Fitting an antibody to the toxin YoeB

This site on the Nitrospirota toxin YoeB poses a problem of mixed chemistry. Hydrophobic helical side chains lie among acidic and basic ones, beside a strand with backbone groups available for hydrogen bonding. A binder has to cover the nonpolar surface without stranding the charges around it. All structures and binding effects described here were predicted, and none was measured.

The target sequence was: MTEICTTATFDELFLKLPKKIQAKTEEKTRLFRENHFNPILRTEKLHPRGHDVWSFRVDVHYRIVFKFTGKDTVEFRFVGHYNQIYDYNIFRE

The starting antibody Fv was: VH: QVQLQQSGAELVRPGTSVKVSCKASGYTFTDYLMQWIKQRPGQGLEWIGVINPYNGKIDYNANFKGKATLTADKSSSIVYMQLSSLTSDDSAVYFCARVYIVLGEKKSYWGQGTTLTVSS VL: DVVMTQTPLSLPVSLGDQASISCSSSQSLLLSNGYTLLHWYLQKPGQSPKLLIYKVSNRASGVPDRFSGSGSGTYFTLKISRVEAEDLGVYFCSQSDLYTATFGGGTKLEIK

This is the structural model for those sequences.
């Protein structure tokens, strides 16, 4: 089981999502907890790859961006439309 | 491990100001909101306000506007709370806390508390 | 502003009793996103509060299953099926939204 922490920025973004997308996010987060590499999630490492920052799909347009903080621990940094990902400081150490 | 370490007890006179600190460690300071809570002796908890250390955004309980001022120092990972125009009603234990839970893990983190005594 | 009201203020019990603590709000705590951010804390003497129940009915890590939470809208309940000595202290309900929070006045669970 993957342990999830959410940042203040993630929480703000999540609460502003449309209700339908919030529901999808909950569903995909449940799958993520069981297996963060579940094929449905299309989990992938973001470029530049040296930062070890990853994303997975909520749906065709929406993503969660996260970083591993331990073997099975992660920090969710962003949720939103994929074209807004880099508006946020997702690569910070 | 997440730790919130608060400054020590304060004994002050009415009409003065005091600044209480809360040093965060074990996590990325700017990623999480920090709240302050007041507890008078033998009484309940009263939310003072919250600061987002990333962007400095603050929301105050209306009862504490003009009384409390929250600031954050990103370089030292410290949140400060200044209380002004002190009266005996300000005598309490003050906690910093990381307690907002929306989607993530089932945890809250509280500082050890700072006792403020306002004595004439 | 949301006002949280707890009852009773003091709840004397014998060890092994069932205990029930109520928390009501001046307005519905159901957020537009479907969440109800209503939480319960226990503060033991000389300690900081510790999370027991989050989002109405979910037990925090390490919390025994004798603790349960329920409710919706404006009325919420914390139940302890069999009180143990380690359960004594002051219980607080709390509500929050993104940037604000309020607490109930507390309920002291004590031996009669």
């Amino acid at each position: 089981m993957t342990e999830i922490c959410t940042t203040a920025t993630f929480d703000e973004l999540f609460l502003k999502l449309p209700k339908k997308i919030q529901a999808k996010t909950e569903e995909k987060t449940r799958l993520f907890r069981e297996n963060h590499f579940n094929p449905i999630l299309r989990t992938e490492k973001l470029h530049p790859r040296g930062h070890d920052v990853w994303s997975f799909r909520v749906d065709v347009h929406y993503r969660i961006v996260f970083k591993f903080t331990g073997k099975d621990t992660v920090e969710f940094r962003f949720v939103g439309h994929y074209n807004q990902i880099y508006d946020y400081n997702i690569f910070r150490e | 491990q997440v730790q919130l370490q608060q400054s020590g007890a304060e004994l002050v006179r009415p009409g003065t100001s005091v600044k209480v600190s809360c040093k965060a460690s074990g996590y990325t300071f700017t990623d999480y909101l920090m709240q302050w809570i007041k507890q008078r002796p033998g009484q309940g908890l009263e939310w003072i306000g919250v600061i987002n250390p990333y962007n400095g955004k603050i929301d105050y309980n209306a009862n504490f506007k003009g009384k409390a001022t929250l600031t954050a120092d990103k370089s030292s990972s410290i949140v400060y709370m200044q209380l002004s125009s002190l009266t005996s009603d300000d005598s309490a234990v003050y906690f910093c806390a990381r307690v907002y839970i929306v989607l993530g893990e089932k945890k809250s983190y509280w500082g050890q508390g700072t006792t403020l005594t306002v004595s004439s | 502003d949301v006002v949280m009201t707890q009852t009773p203020l003091s709840l004397p019990v014998s060890l092994g009793d069932q205990a029930s603590i109520s928390c009501s709000s001046s307005q519905s705590l159901l957020l537009s996103n479907g969440y109800t951010l209503l939480h319960w804390y226990l503060q033991k003497p000389g300690q900081s509060p510790k999370l027991l129940i989050y989002k109405v009915s979910n037990r925090a890590s390490g919390v025994p299953d004798r603790f349960s939470g329920s409710g919706s809208g404006t009325y919420f309940t914390l139940k302890i099926s069999r009180v143990e000595a380690e359960d004594l202290g002051v219980y607080f309900c709390s509500q929050s939204d993104l940037y604000t929070a309020t607490f109930g006045g507390g309920t002291k669970l004590e031996i009669k």

Numbering is sequential along each chain. Antibody residues are marked heavy or light, and unmarked residues belong to the target. Each mutant was built on the incumbent, the best design so far, and compared with it.

The first mutant carried three heavy swaps, D to S at position 31, Y to L at position 100 and G to V at position 104, and was inferior by the score. Heavy D31 in CDR-H1 had formed a salt bridge with R92, while in CDR-H3, heavy Y100 lay against D11 and heavy G104 grazed I4 and R33. Serine cannot supply that charge, but the mutant could not be placed reliably, leaving the cause uncertain.

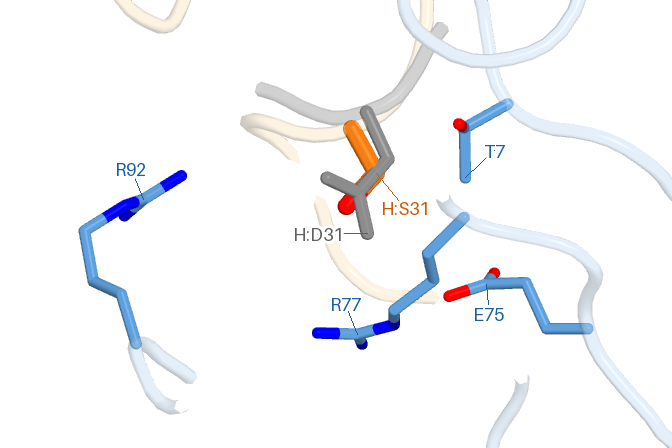
Heavy D to S at position 31 near target T7, E75, R77 and R92, with the old side chain gray, the new one orange and the target blue. The close-ups each come from a single predicted structure, whose polar contacts are dashed; a bond that most other predictions lack is treated as absent in the text.

Heavy D to T at position 31, with light S to Y at position 32, also scored as inferior. Again the acid facing R92 was removed, this time along with a small CDR-L1 residue that made a backbone hydrogen bond with K19. No dependable pose emerged to show which mattered.

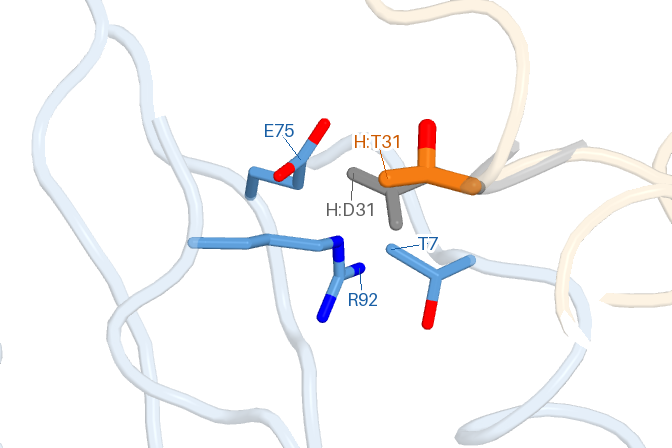
Heavy D to T at position 31, with target T7, E75 and R92.

Pairing heavy L to M at position 33 with light N to Y at position 33 gave an inferior score. The leucine had rested on A8 and the asparagine on Q22. Longer replacements may have fitted poorly, though their placement was unresolved.

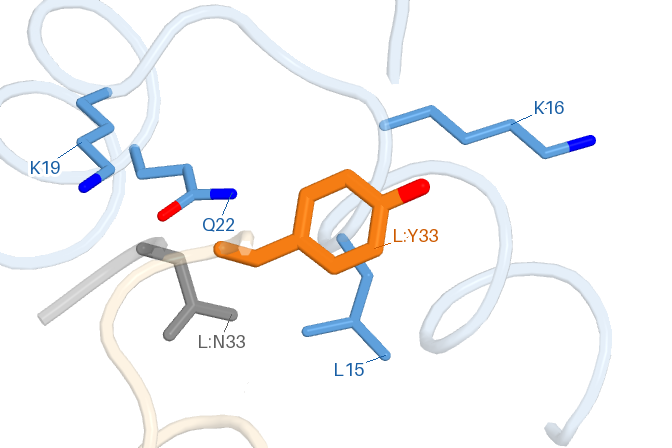
Light N to Y at position 33, with target L15, K16, K19 and Q22.

Heavy L to I at position 33 and E to Y at position 105 were together inferior to the incumbent. One moved the side-chain branch beside A8, and the other put a ring where CDR-H3 only brushed I4, C5 and R33. With the pose uncertain, contacts offered no explanation.

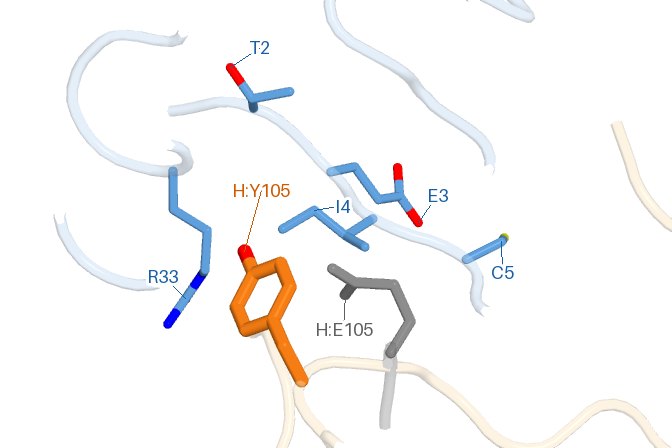
Heavy E to Y at position 105, with target I4, C5 and R33.

The next mutant combined heavy L to Y at position 103, light L to I at position 98 and light Y to E at position 99, and its score was inferior. Heavy L103 had nestled against F10 and F14. In CDR-L3, light L98 had covered E12 and L15, and light Y99 had hydrogen-bonded to E12. An acid facing E12 would plausibly be repelled, but no trustworthy pose showed this.

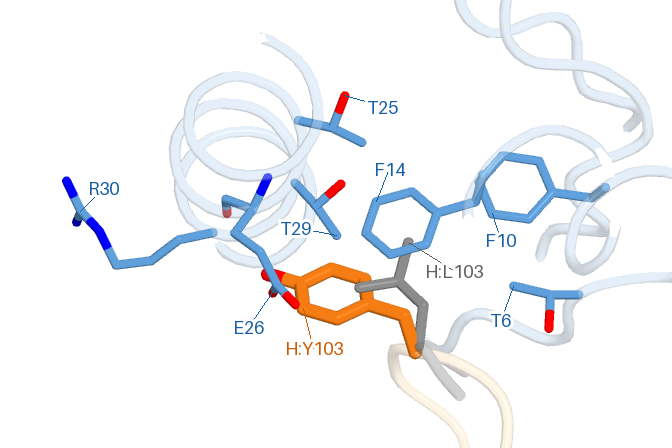
Heavy L to Y at position 103, overlaid on the earlier design's pose, with target F10, F14 and E26.

With heavy Y to D at position 54 and E to D at position 105, the score was again inferior. Both original residues were peripheral, heavy Y54 in CDR-H2 just reaching N89. Their slight contacts and the mutant's doubtful pose left the result unexplained.

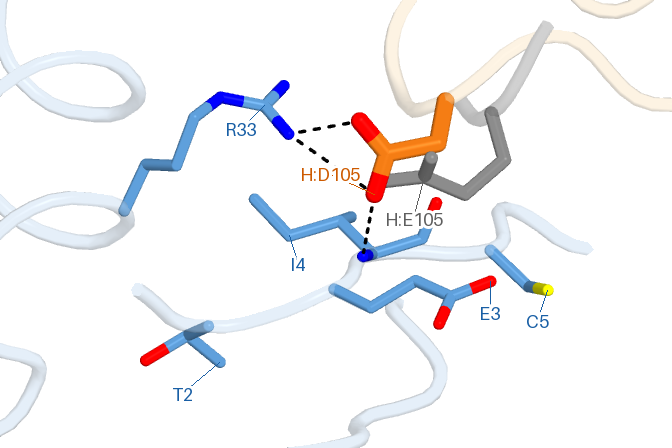
Heavy E to D at position 105, with target I4, C5 and R33.

Heavy D to E at position 31, with heavy Y to Q at position 100, was far superior by the score and became the incumbent. Aspartate had bridged to R92 but sat near the like charge of E75. Glutamate, one carbon longer, paired with both R77 and R92, kept the backbone hydrogen bond to A8 and no longer crowded E75. The glutamine hydrogen-bonded to the I4 backbone and lay against C5, where tyrosine had only leaned on D11. Heavy Y54 also settled against R92, although light S32 released K19. Better polar pairing probably helped, but neither swap could be credited alone.

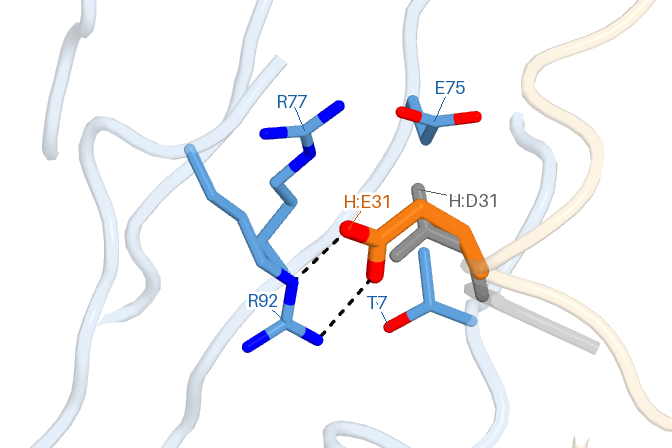
Heavy D to E at position 31, with target T7, E75, R77 and R92.

Three heavy swaps, Y to S at position 32, L to M at position 33 and E to D at position 105, proved far inferior. Heavy Y32 had lain over C5, T7 and E75 and hydrogen-bonded to E75, whereas serine scarcely reached the surface. Methionine loosened the contact with A8. Aspartate kept the salt bridge that heavy E105 now made with R33, but approached the acidic E3. Heavy E31 also lost its bridge to R77, suggesting that CDR-H1 had become less well seated.

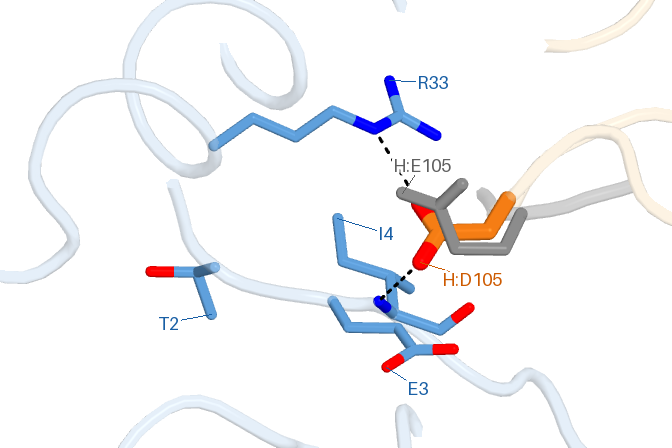
Heavy E to D at position 105, with target E3, I4 and R33.

Heavy Y to S at position 32, now with heavy R to G at position 98, likewise scored far inferior and gave no reliable pose. Heavy R98 had only grazed C5, so losing the tyrosine was the likelier cause, though glycine might also have loosened the base of CDR-H3.

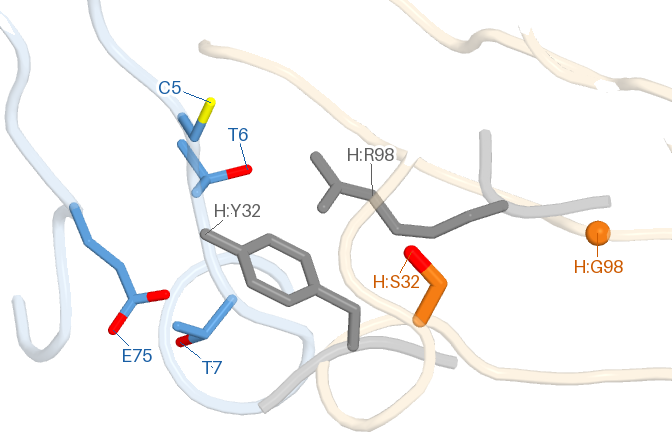
Heavy Y to S at position 32 and R to G at position 98, with target C5, T6, T7 and E75.

A mutant with heavy T to S at position 30, N to K at position 55 and K to N at position 106 was superior by the score, and all three swaps were kept. Serine gave up a marginal contact with E93. The other two positions had lacked steady partners, but heavy K55 now formed a salt bridge with E12, and heavy N106 touched C5 and hydrogen-bonded to both the backbone and side chain of T6. A short amide seems well suited to that strand. Heavy Q100 also gained a hydrogen bond to D11, and light S32 recovered K19.

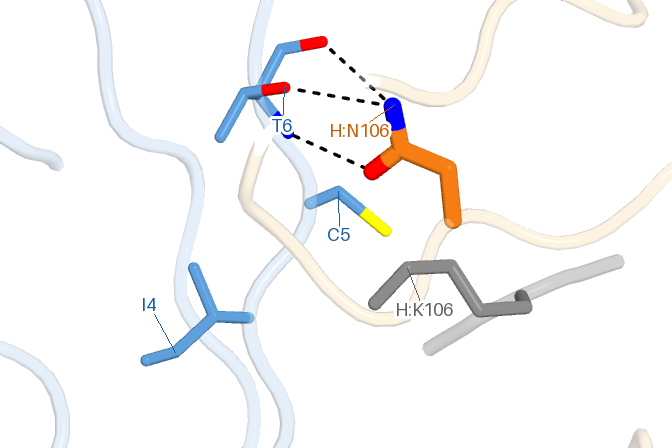
Heavy K to N at position 106, with the old binder overlaid on the new pose beside target I4, C5 and T6.

Heavy Y to F at position 32 and L to I at position 33 produced an inferior score. Phenylalanine still covered the surface but had no hydroxyl for E75, and isoleucine drew back from A8. Heavy N106 also lost a hydrogen bond to T6. New bonds from heavy T28 to E75 and R77 apparently did not compensate.

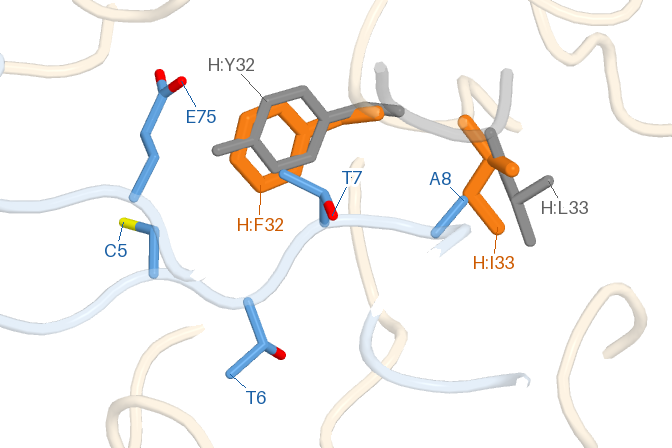
Heavy Y to F at position 32 and L to I at position 33, with target T7, A8 and E75.

Heavy E to Y at position 105, this time with light A to M at position 101, scored as superior and became the incumbent. Tyrosine traded the R33 salt bridge for broader packing on I4, T29 and R33, as a ring can against the nonpolar stem of an arginine. Light position 101 had no steady target contact before or after, so the tyrosine was the more probable contributor. Its earlier appearance in an inferior mutant suggests that the accompanying swap or the surrounding loop mattered.

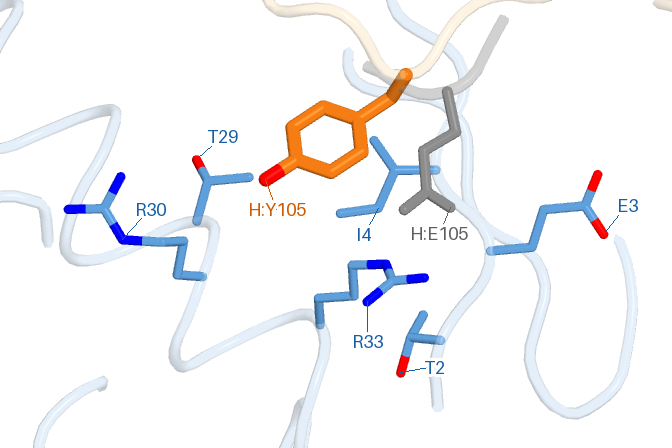
Heavy E to Y at position 105, with target I4, T29 and R33.

Restoring three starting heavy residues, E to D at position 31, Y to E at position 105 and N to K at position 106, was far inferior by the score. Aspartate still bridged to both arginines, but packed against neither and again sat near E75. Glutamate held only a backbone hydrogen bond with I4, and lysine let go of T6. These losses probably added up.

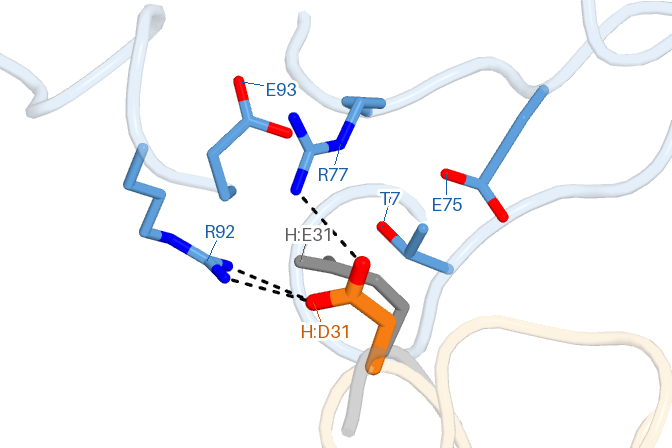
Heavy E to D at position 31, with target T7, E75, R77 and R92.

Heavy Y to P at position 105 with N to F at position 106 came out inferior. Proline touched R33 but not I4 or T29, and phenylalanine, unable to replace the amide's hydrogen bonds, found no stable partner. A new salt bridge from heavy K107 to E3 seemed insufficient to make up the difference.

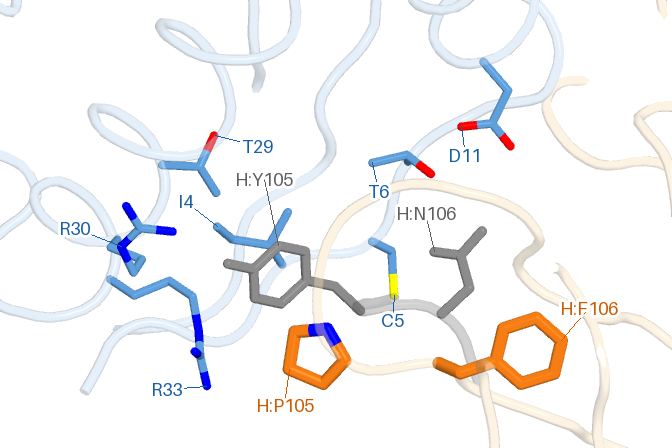
Heavy Y to P at position 105 and N to F at position 106, with target I4, T6, T29 and R33.

The score was far inferior for heavy Y to D at position 105, heavy K to L at position 107 and light Y to R at position 99. Aspartate bonded to the I4 backbone and R33 but surrendered the ring's packing. Leucine lost a faint contact with E3. Arginine, despite its complementary charge, failed to engage E12 as light Y99 had, a reminder that charge helps only with suitable geometry.

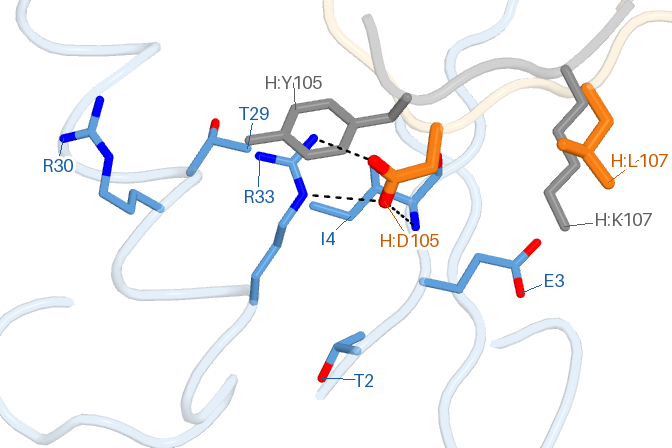
Heavy Y to D at position 105 and K to L at position 107, with target E3, I4, T29 and R33.

Heavy Q to Y at position 100, heavy N to Q at position 106 and light Y to H at position 35 together scored far inferior. Tyrosine rested on D11 without hydrogen-bonding to it, and the longer amide held the T6 side chain but missed its backbone. Histidine kept the F14 contact and E26 hydrogen bond of light Y35 and added a bond to Q22, so the damage more likely came from CDR-H3. Heavy E31 also lost R77.

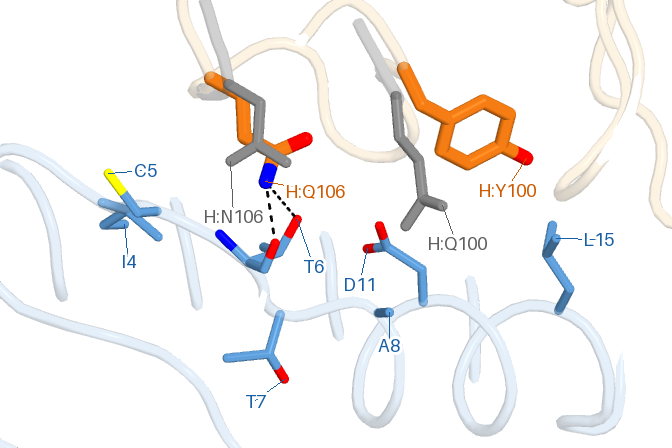
Heavy N to Q at position 106 and Q to Y at position 100, with target T6, D11 and L15.

The best design overall carried heavy S30, E31, K55, Q100, Y105 and N106, plus light M101. It was far superior to the start by the score and had a confidently predicted interface.

Its sequence was: VH: QVQLQQSGAELVRPGTSVKVSCKASGYTFSEYLMQWIKQRPGQGLEWIGVINPYKGKIDYNANFKGKATLTADKSSSIVYMQLSSLTSDDSAVYFCARVQIVLGYNKSYWGQGTTLTVSS VL: DVVMTQTPLSLPVSLGDQASISCSSSQSLLLSNGYTLLHWYLQKPGQSPKLLIYKVSNRASGVPDRFSGSGSGTYFTLKISRVEAEDLGVYFCSQSDLYTMTFGGGTKLEIK

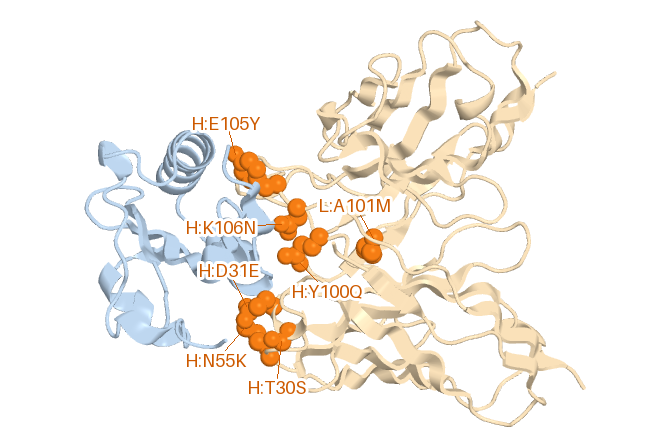
The whole final complex, with the target pale blue, the binder pale orange and side chains that differ from the start as orange spheres.

For this target, the predictions favor a glutamate at heavy 31 reaching R77 and R92, a tyrosine at heavy 32 offering its hydroxyl to E75, and a leucine at heavy 33 on A8. In CDR-H3 they favor glutamine at heavy 100 for D11, an aromatic ring at heavy 105 across I4, T29 and R33, and the short amide of asparagine at heavy 106 for T6. Heavy V102 and L103 supply nonpolar cover for F10, F14 and L15, helped by light Y35 and L98, while heavy K55 and light Y99 satisfy E12. Because the swaps came in groups, these individual preferences remain inferences. The predictions argue against shortening or neutralizing the acid at heavy 31, removing the ring or hydroxyl at heavy 32, lengthening heavy 106, and exchanging the well-seated tyrosines at heavy 105 or light 99 for charges merely because an opposite charge lies nearby.